# A nanobody against an IS110 family transposase

The target was an IS110 family transposase from Actinomycetes.

Target sequence: MGQVIIGMDPHKRSATIEIINDREKIFAQGRFDTDHAGYQTMLKLGRQHKDRIWAVEGCIGIGKHIAQRLVADGEIVVDVPAKLSARARVFDTGQGRKTDPVDAHHVAVAALCSKGCGRLPSTM

Starting nanobody, numbered sequentially along the chain: EVQLVESGGGLVQAGGSLRLSCVASGITIGDHPLAWYRQPPGNERDWVATIVDDHTSYADSVKGRFTVSRDNAKNTLYLQMNSLEPEDTATYYCWDQSSDIWGQGTLVTVSS

Predicted complex (target, then binder):
Amino acid sequence: MGQVIIGMDPHKRSATIEIINDREKIFAQGRFDTDHAGYQTMLKLGRQHKDRIWAVEGCIGIGKHIAQRLVADGEIVVDVPAKLSARARVFDTGQGRKTDPVDAHHVAVAALCSKGCGRLPSTM
Amino acid sequence: EVQLVESGGGLVQAGGSLRLSCVASGITIGDHPLAWYRQPPGNERDWVATIVDDHTSYADSVKGRFTVSRDNAKNTLYLQMNSLEPEDTATYYCWDQSSDIWGQGTLVTVSS
């Protein structure tokens, strides 16, 4: 199995994730509370894939705490600015409605298409 | 001595149902993240379903037709497959993330 991108759209007390590969094949998606149990479940889901990168929207803002937890647990995390994921949403043509899974999808796609997303250091 | 053994595969007509079992021995799978994969003839192994804690996830091609579950008392992972289609023909494997162990696979053939 190749590398996956785990797109995360964080909210105040929850996060939505979607796991895709470089062909946008979806391996998992879900919405989780960001308490201890929900975080551990998300971590376990991501760890289903040995070669993985977490793409978190807004690591300076609403995604800061969950991104820091992931880095502290040894995960590779890249920041996806909201402006970059919004561009990915514009290219997703059709009559689809915007939902939390669609938002996490666009975060993952933005990270997949951008080599310039910043990798977070272990001491953030 | 740690083993995962799949069973329940076989030949079934389109529209039919099968339940696959994956029995673990040598380990207790109670809180382990677990998954089902399948390998269609001549193709690579594809993800089918995952169960982690109480969360289940499914590949789009099986959503609404397949249900993953576990029975911790029997140390067993299940895949209930309903409304089977010829495209579901594959060897089905279970995987235990915690031990990184795969079963040997069980063949499912869906005839039209």

Every structure and every effect on binding described here was computed by a model, and none was measured.

## The loops facing the target's helix

The first variant, P33T in the nanobody's CDR1, came out behind the starting design in the prediction. Proline had rested against the target's helical residue K44, and with threonine the model could not place the binder reliably. The ring may have supplied both a nonpolar surface and a stiff loop.

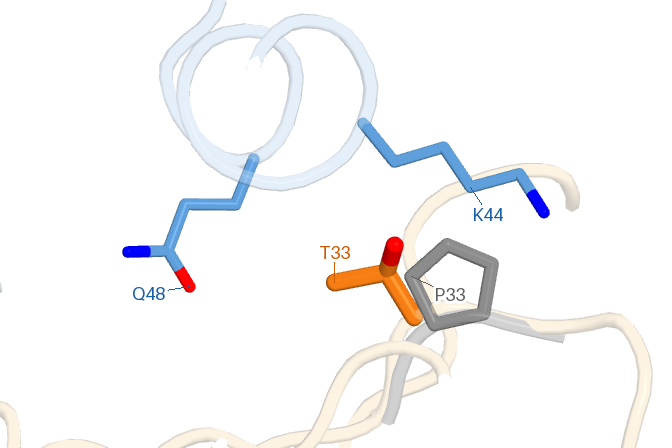
P33T near target K44 and Q48, with the old side chain gray, the new one orange and target residues blue. These views use one predicted model apiece and draw its polar contacts as dashes; the description keeps to bonds found in a majority of the models.

V52Q/D100E, in CDR2 and CDR3, was predicted to be severely damaging. The binder's V52 had nestled against target K44 and L45, while D100 had no lasting contact. No dependable pose emerged. A longer, polar side chain at 52 was the natural suspect, but the two substitutions were not separated.

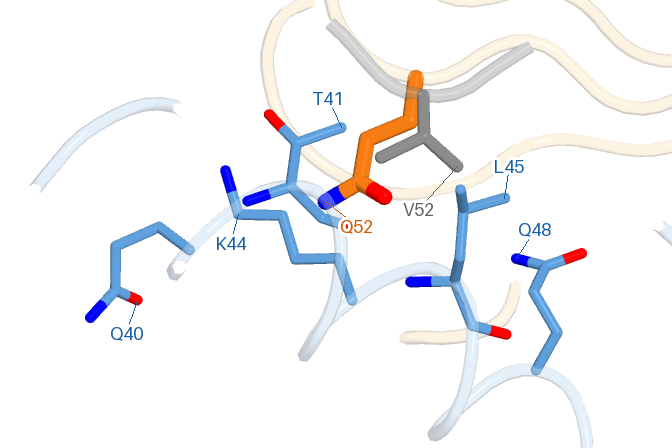
V52Q, laid onto the earlier design's pose, near target T41, K44, L45 and Q48.

With D54G/H55V in CDR2, the nanobody was less likely to bind, by the model. Its D54 had made no consistent contact, but H55 had hydrogen-bonded to the backbone of target Q29 and leaned against F32 and L45. Valine cannot form that side-chain bond, and glycine may have loosened the loop. Either could explain why the pose became uncertain.

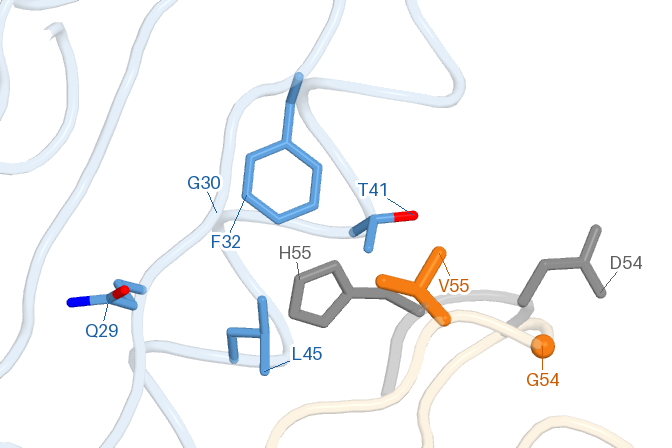
D54G/H55V, laid onto the earlier design's pose, near target Q29, F32 and L45.

Q97L, in CDR3, also fell behind in the prediction. The glutamine had lain against target R47 and Q48, hydrogen-bonding to Q48 and to the backbone of K44 and Q48. Leucine has no polar group to replace the amide, which perhaps explains why the model found no convincing arrangement.

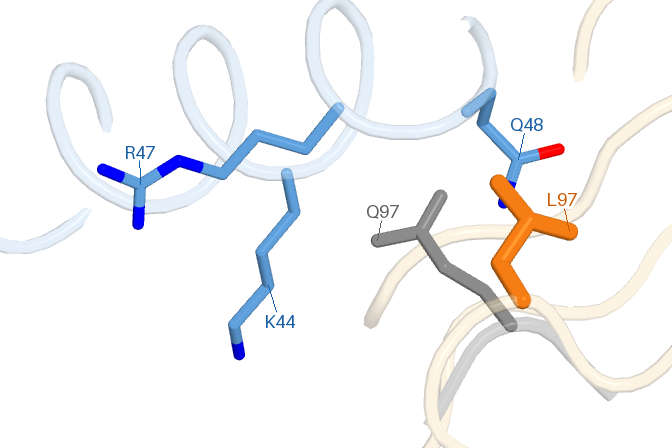
Q97L, laid onto the earlier design's pose, near target K44, R47 and Q48.

L34Y/V52L, in CDR1 and CDR2, left the nanobody much less likely to bind, by the model. Its L34 had only grazed target Q48, whereas V52 had sat against K44 and L45. The placement became unreliable even though position 52 stayed hydrophobic, so added bulk at either position may have been the trouble.

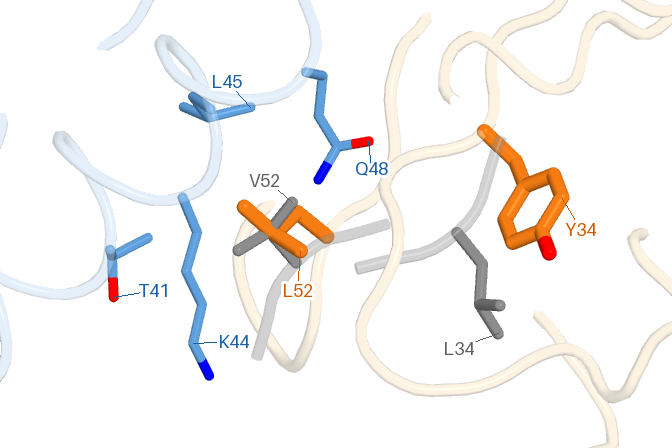
L34Y/V52L near target T41, K44, L45 and Q48.

W95L, in CDR3, was predicted to be damaging. The tryptophan had offered its broad ring to target Q48, and the smaller leucine yielded no trustworthy pose. The ring probably supported the helix or the binder's own loop in a way leucine could not.

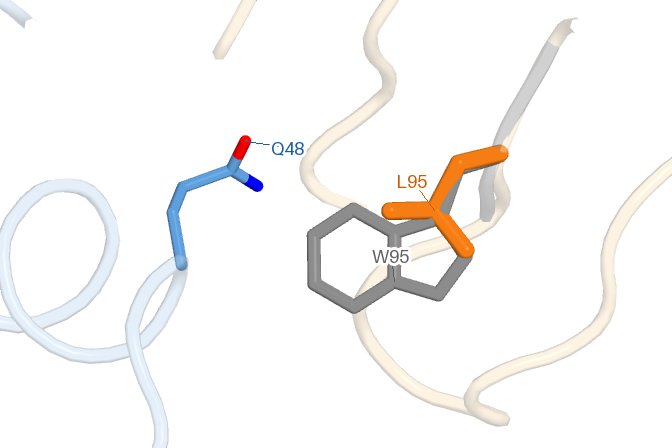
W95L, laid onto the earlier design's pose, near target Q48.

A35H/T50G, in CDR1 and CDR2, came out far behind in the prediction. The binder's A35 had just brushed target Q48, while T50 had lain against that residue and hydrogen-bonded to it. The model no longer settled on a complex. Histidine may have crowded the site, or glycine may have removed useful support.

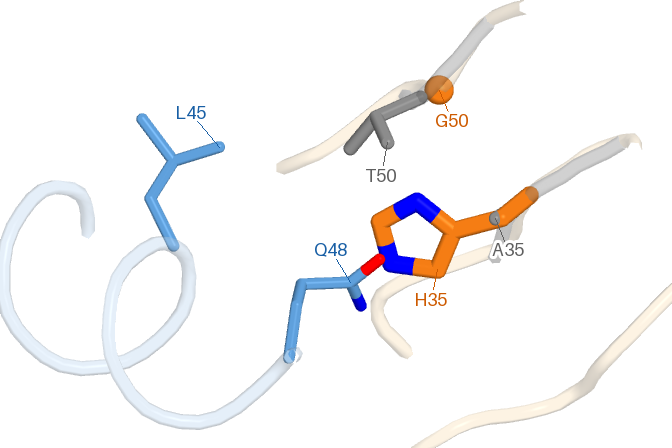
A35H/T50G, laid onto the earlier design's pose, near target L45 and Q48.

V52E on its own was predicted to be highly damaging. The valine's contacts with target K44 and L45 gave way to an uncertain pose. A nearby lysine might seem to invite an acid, but the binder's D53 already formed a salt bridge with K44. Position 52 apparently needed to fit compactly against the nonpolar parts of the helix.

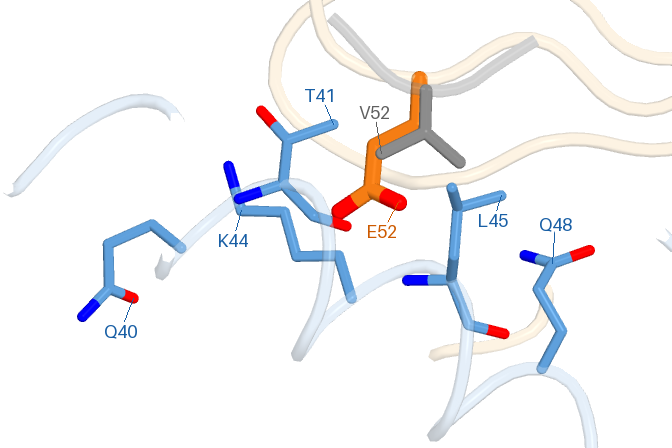
V52E, laid onto the earlier design's pose, near target T41, K44, L45 and Q48.

D31E/V52I, in CDR1 and CDR2, finished far behind in the prediction as well. The binder's D31 had lightly touched target K44, next to the spot V52 occupied, and these conservative substitutions left no credible pose. D31E could have contributed, but every replacement at 52 had been larger than valine, which suggested little spare room. The starting nanobody remained the best design so far.

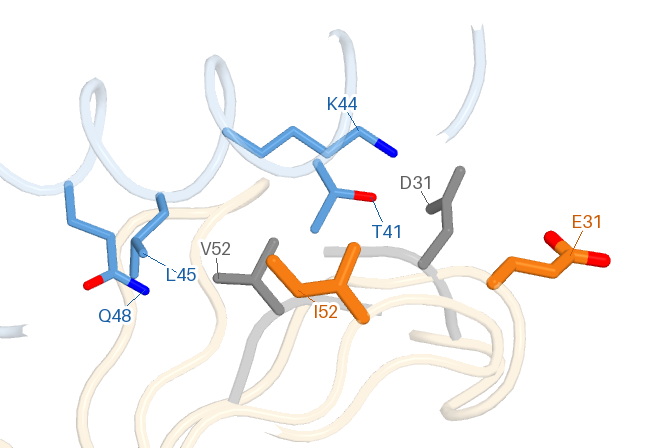
D31E/V52I near target T41, K44, L45 and Q48.

## CDR2 and the target's strand

S57L, in CDR2, came out far ahead in the prediction. Serine had touched target A28, whereas leucine reached Q29 and F32, and the whole pose shifted. The binder's P33 gained contact with target Q48, framework W47 met I26, and the backbone of framework R45 hydrogen-bonded to K25. Meanwhile, the binder's T50 lost its contact and hydrogen bond with Q48, and V52 left L45.

A hydrophobic side chain against the target's phenylalanine plausibly anchored this new arrangement well enough to outweigh those losses. S57L was carried forward, and this variant became the best design so far.

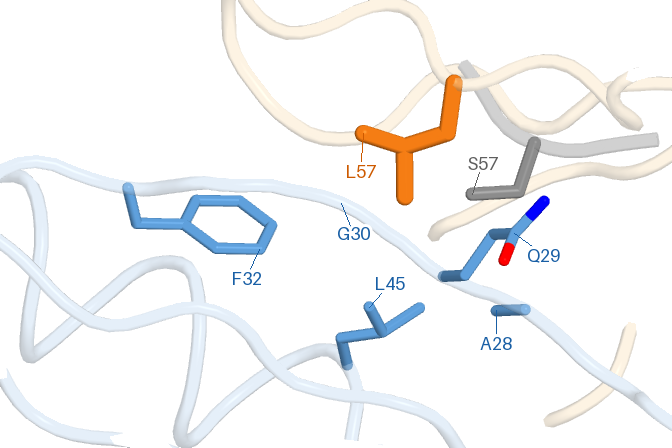
S57L near target A28, Q29, G30, F32 and L45.

Next door, Y58H was predicted to be tolerated, with essentially no change from the S57L design. Tyrosine had skimmed target Q29, and histidine made no regular contact. The binder's H55 gained a hydrogen bond to the backbone of target R31 and lost touch with T41, while L57 reached G30. These adjustments brought no net benefit, and the substitution was not kept.

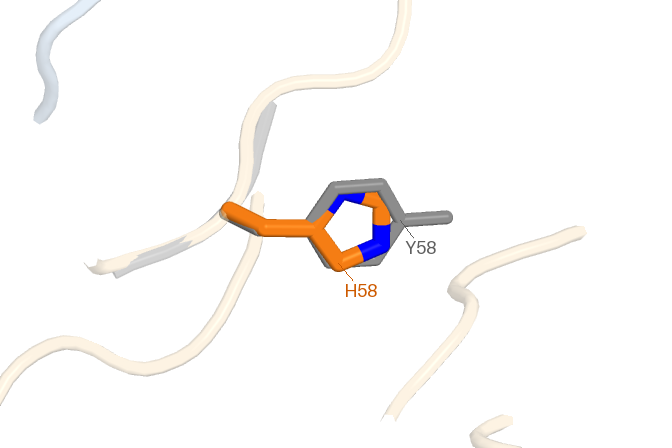
Y58H, with no target residue close enough to be drawn.

## CDR1 and the edges of the interface

P33S, in CDR1, made the S57L design less likely to bind, by the model. In the shifted pose, proline had rested against target K44, L45 and Q48. Serine retained only a glancing contact with Q48, and the binder's D53 no longer lay against K44. As with threonine earlier, a hydroxyl-bearing side chain seemed a poor substitute for the rigid, nonpolar ring.

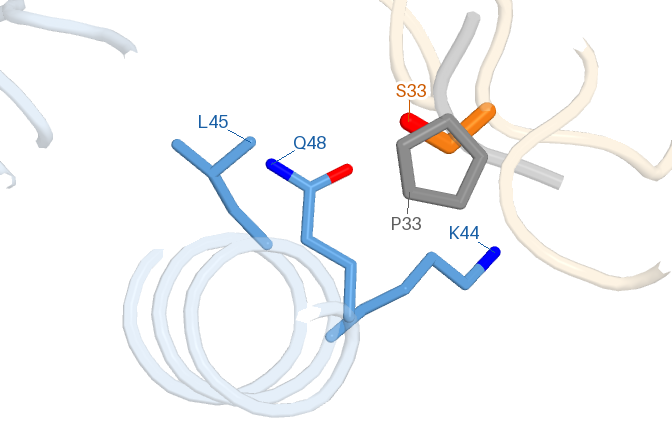
P33S near target K44, L45 and Q48.

T28D/S99N, in CDR1 and CDR3, came out level with the best design so far in the prediction. Neither position engaged the target consistently before or after, which probably explained the indifference. The pair was not carried forward.

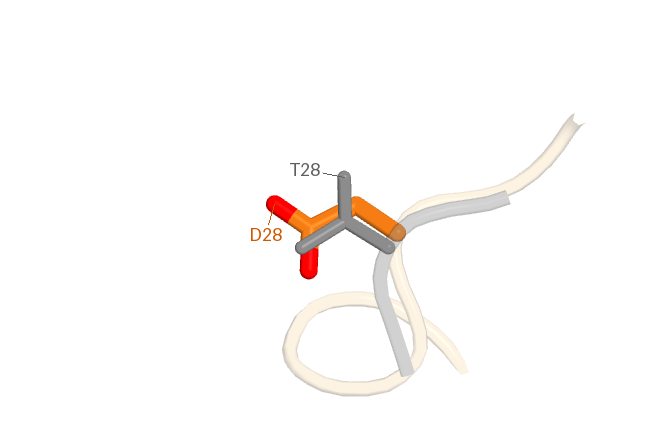
T28D, with no target residue close enough to be drawn.

Y58D, in CDR2, was predicted to be tolerated but no better, and was also left out. Aspartate, like tyrosine, only brushed target Q29. The binder's H55 again found the backbone of target R31, and L57 again reached G30. With both histidine and an acid accepted, position 58 appeared to contribute little directly.

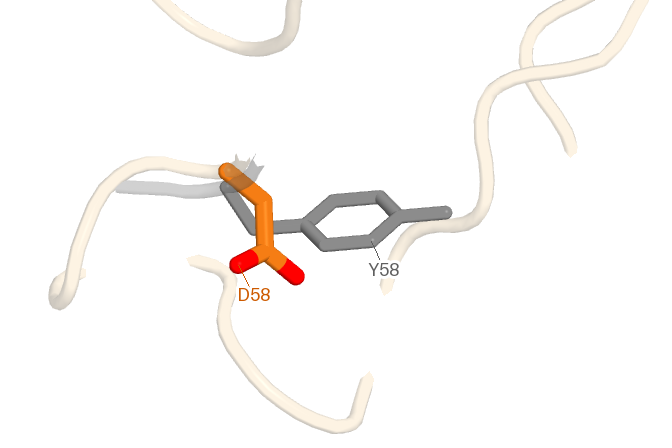
Y58D, with no target residue close enough to be drawn.

With D96Q in CDR3, the nanobody was about as likely to bind as before, by the model. Aspartate had no stable contact, and glutamine came just within reach of target Q48. So faint a touch seemed to add nothing, and S57L remained the only substitution retained.

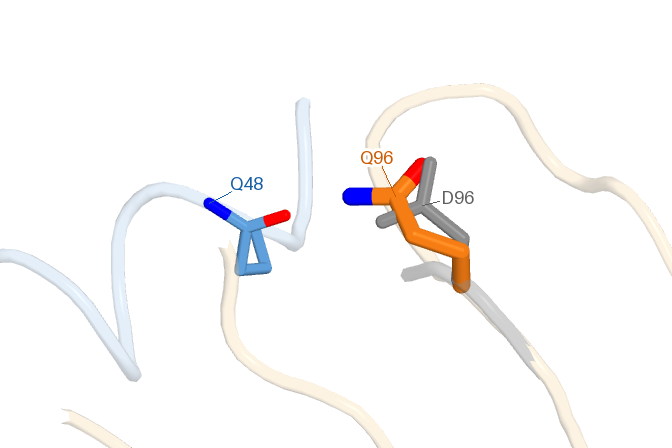
D96Q near target Q48.

## CDR2 and CDR3 between strand and helix

L57P, in CDR2, was predicted to be severely damaging. Leucine had lain against target Q29 and F32, and with proline the model could not position the binder with any certainty. Proline has a shorter reach, lacks a backbone NH and restricts the chain, so it may have both lost the anchor and distorted CDR2.

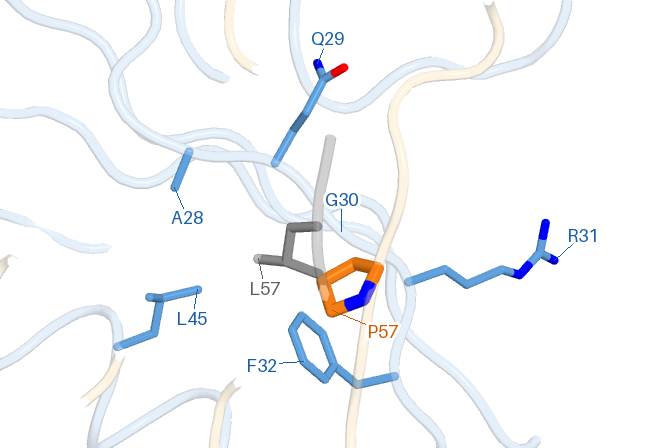
L57P near target A28, Q29, G30, F32 and L45.

T50D, also in CDR2, came out far behind the S57L design in the prediction. Threonine had only skirted target F27, A28 and L45. Aspartate met Q48 and hydrogen-bonded to it, and the pose moved. The backbone of the binder's L34 also bonded to Q48, Y37 reached target M1, and V52 regained L45.

In exchange, the binder's P33 left Q48, and target K25 lost both its hydrogen bond to the binder's R45 backbone and its salt bridge with D46. Several of these changes reversed the shift seen with S57L. The new hydrogen bonds apparently came at the cost of a more favorable overall placement.

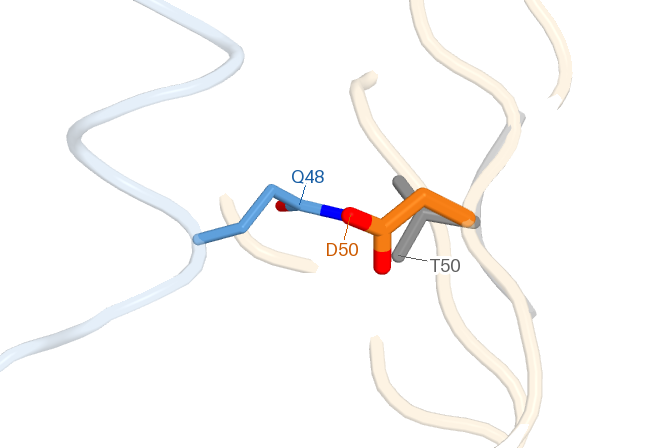
T50D near target Q48, with the old binder laid onto the new pose.

Q97M/S98T, in CDR3, was predicted to be advantageous. The binder's Q97 had by now only rested against target Q48, without its original hydrogen bonds, and methionine extended that contact to L45. T98 kept the serine's backbone hydrogen bond to Q48 and added one through its side chain. Elsewhere, the binder's D31 backbone bonded to target K44, H55 bonded to the R31 backbone, and L57 reached G30. The binder's D53 no longer lay against K44, nor H55 against T41.

A flexible, nonpolar methionine plausibly suited L45, though neither substitution could be credited alone. The earlier Q97L had involved a different side chain and a starting pose that still used the glutamine's amide. Both substitutions were carried forward into a new best design so far.

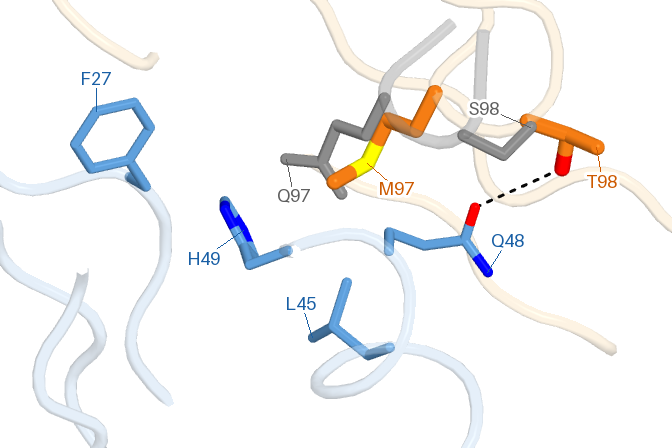
Q97M/S98T near target F27, L45, Q48 and H49.

Made on that design, L57F in CDR2 left the nanobody much less likely to bind, by the model. Phenylalanine kept leucine's contacts with target G30 and F32 but lost Q29. The binder's W47 and H55 lost their hydrogen bonds to the backbone of target F27 and R31, respectively. H55 regained contact with T41, while D53 no longer rested against it. The larger ring probably pushed its neighbors out of alignment with the strand, suggesting that shape mattered here as well as hydrophobicity.

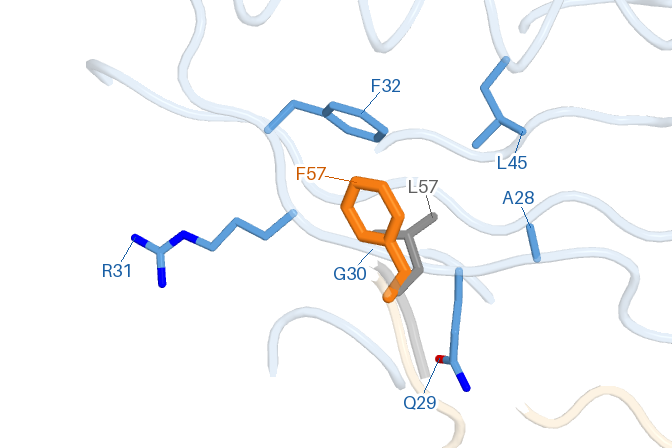
L57F near target A28, Q29, G30, F32 and L45.

## The interface as a whole

The best design overall carried S57L/Q97M/S98T. It came out far ahead of the starting nanobody in the prediction, with a confidently modelled interface.

Final sequence: EVQLVESGGGLVQAGGSLRLSCVASGITIGDHPLAWYRQPPGNERDWVATIVDDHTLYADSVKGRFTVSRDNAKNTLYLQMNSLEPEDTATYYCWDMTSDIWGQGTLVTVSS

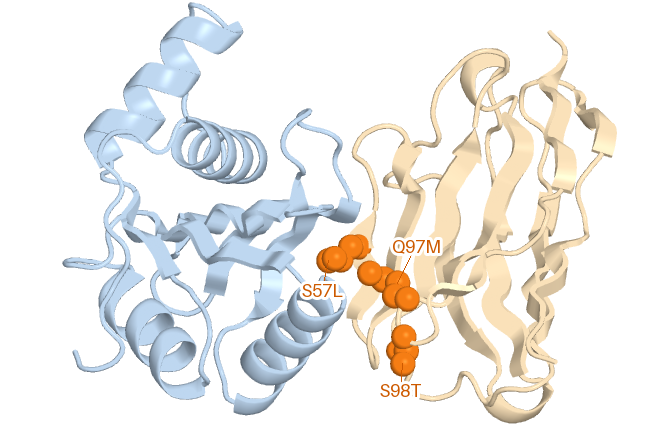
The final complex, with the target pale blue, the binder pale orange and side chains that differ from the start as orange spheres.

The predictions favored a binder that held the target's strand and helix together. Along the strand, they favored leucine at binder position 57, against target Q29, G30 and F32, over serine, proline or phenylalanine. Beside it, the binder's H55 touched F32 and bonded to the R31 backbone. Framework W47 covered target I26 through Q29 and, like Y37, bonded to the F27 backbone. The binder's E44 and R45 backbone engaged target R23 and K25, respectively, though these framework residues were never varied.

On the helix, the predictions favored proline at binder position 33 and compact valine at 52, with D53 bonding to target T41 and forming a salt bridge with K44. They also favored nonpolar M97 paired with hydroxyl-bearing T98 around target L45 and Q48, and tryptophan over leucine at 95. Binder positions 28, 58, 96 and 99 accepted the substitutions tried, without predicted gain. The model disfavored small polar residues at 33, every variant with a larger residue at 52, and aspartate at 50, whose new hydrogen bond came with a less favorable pose.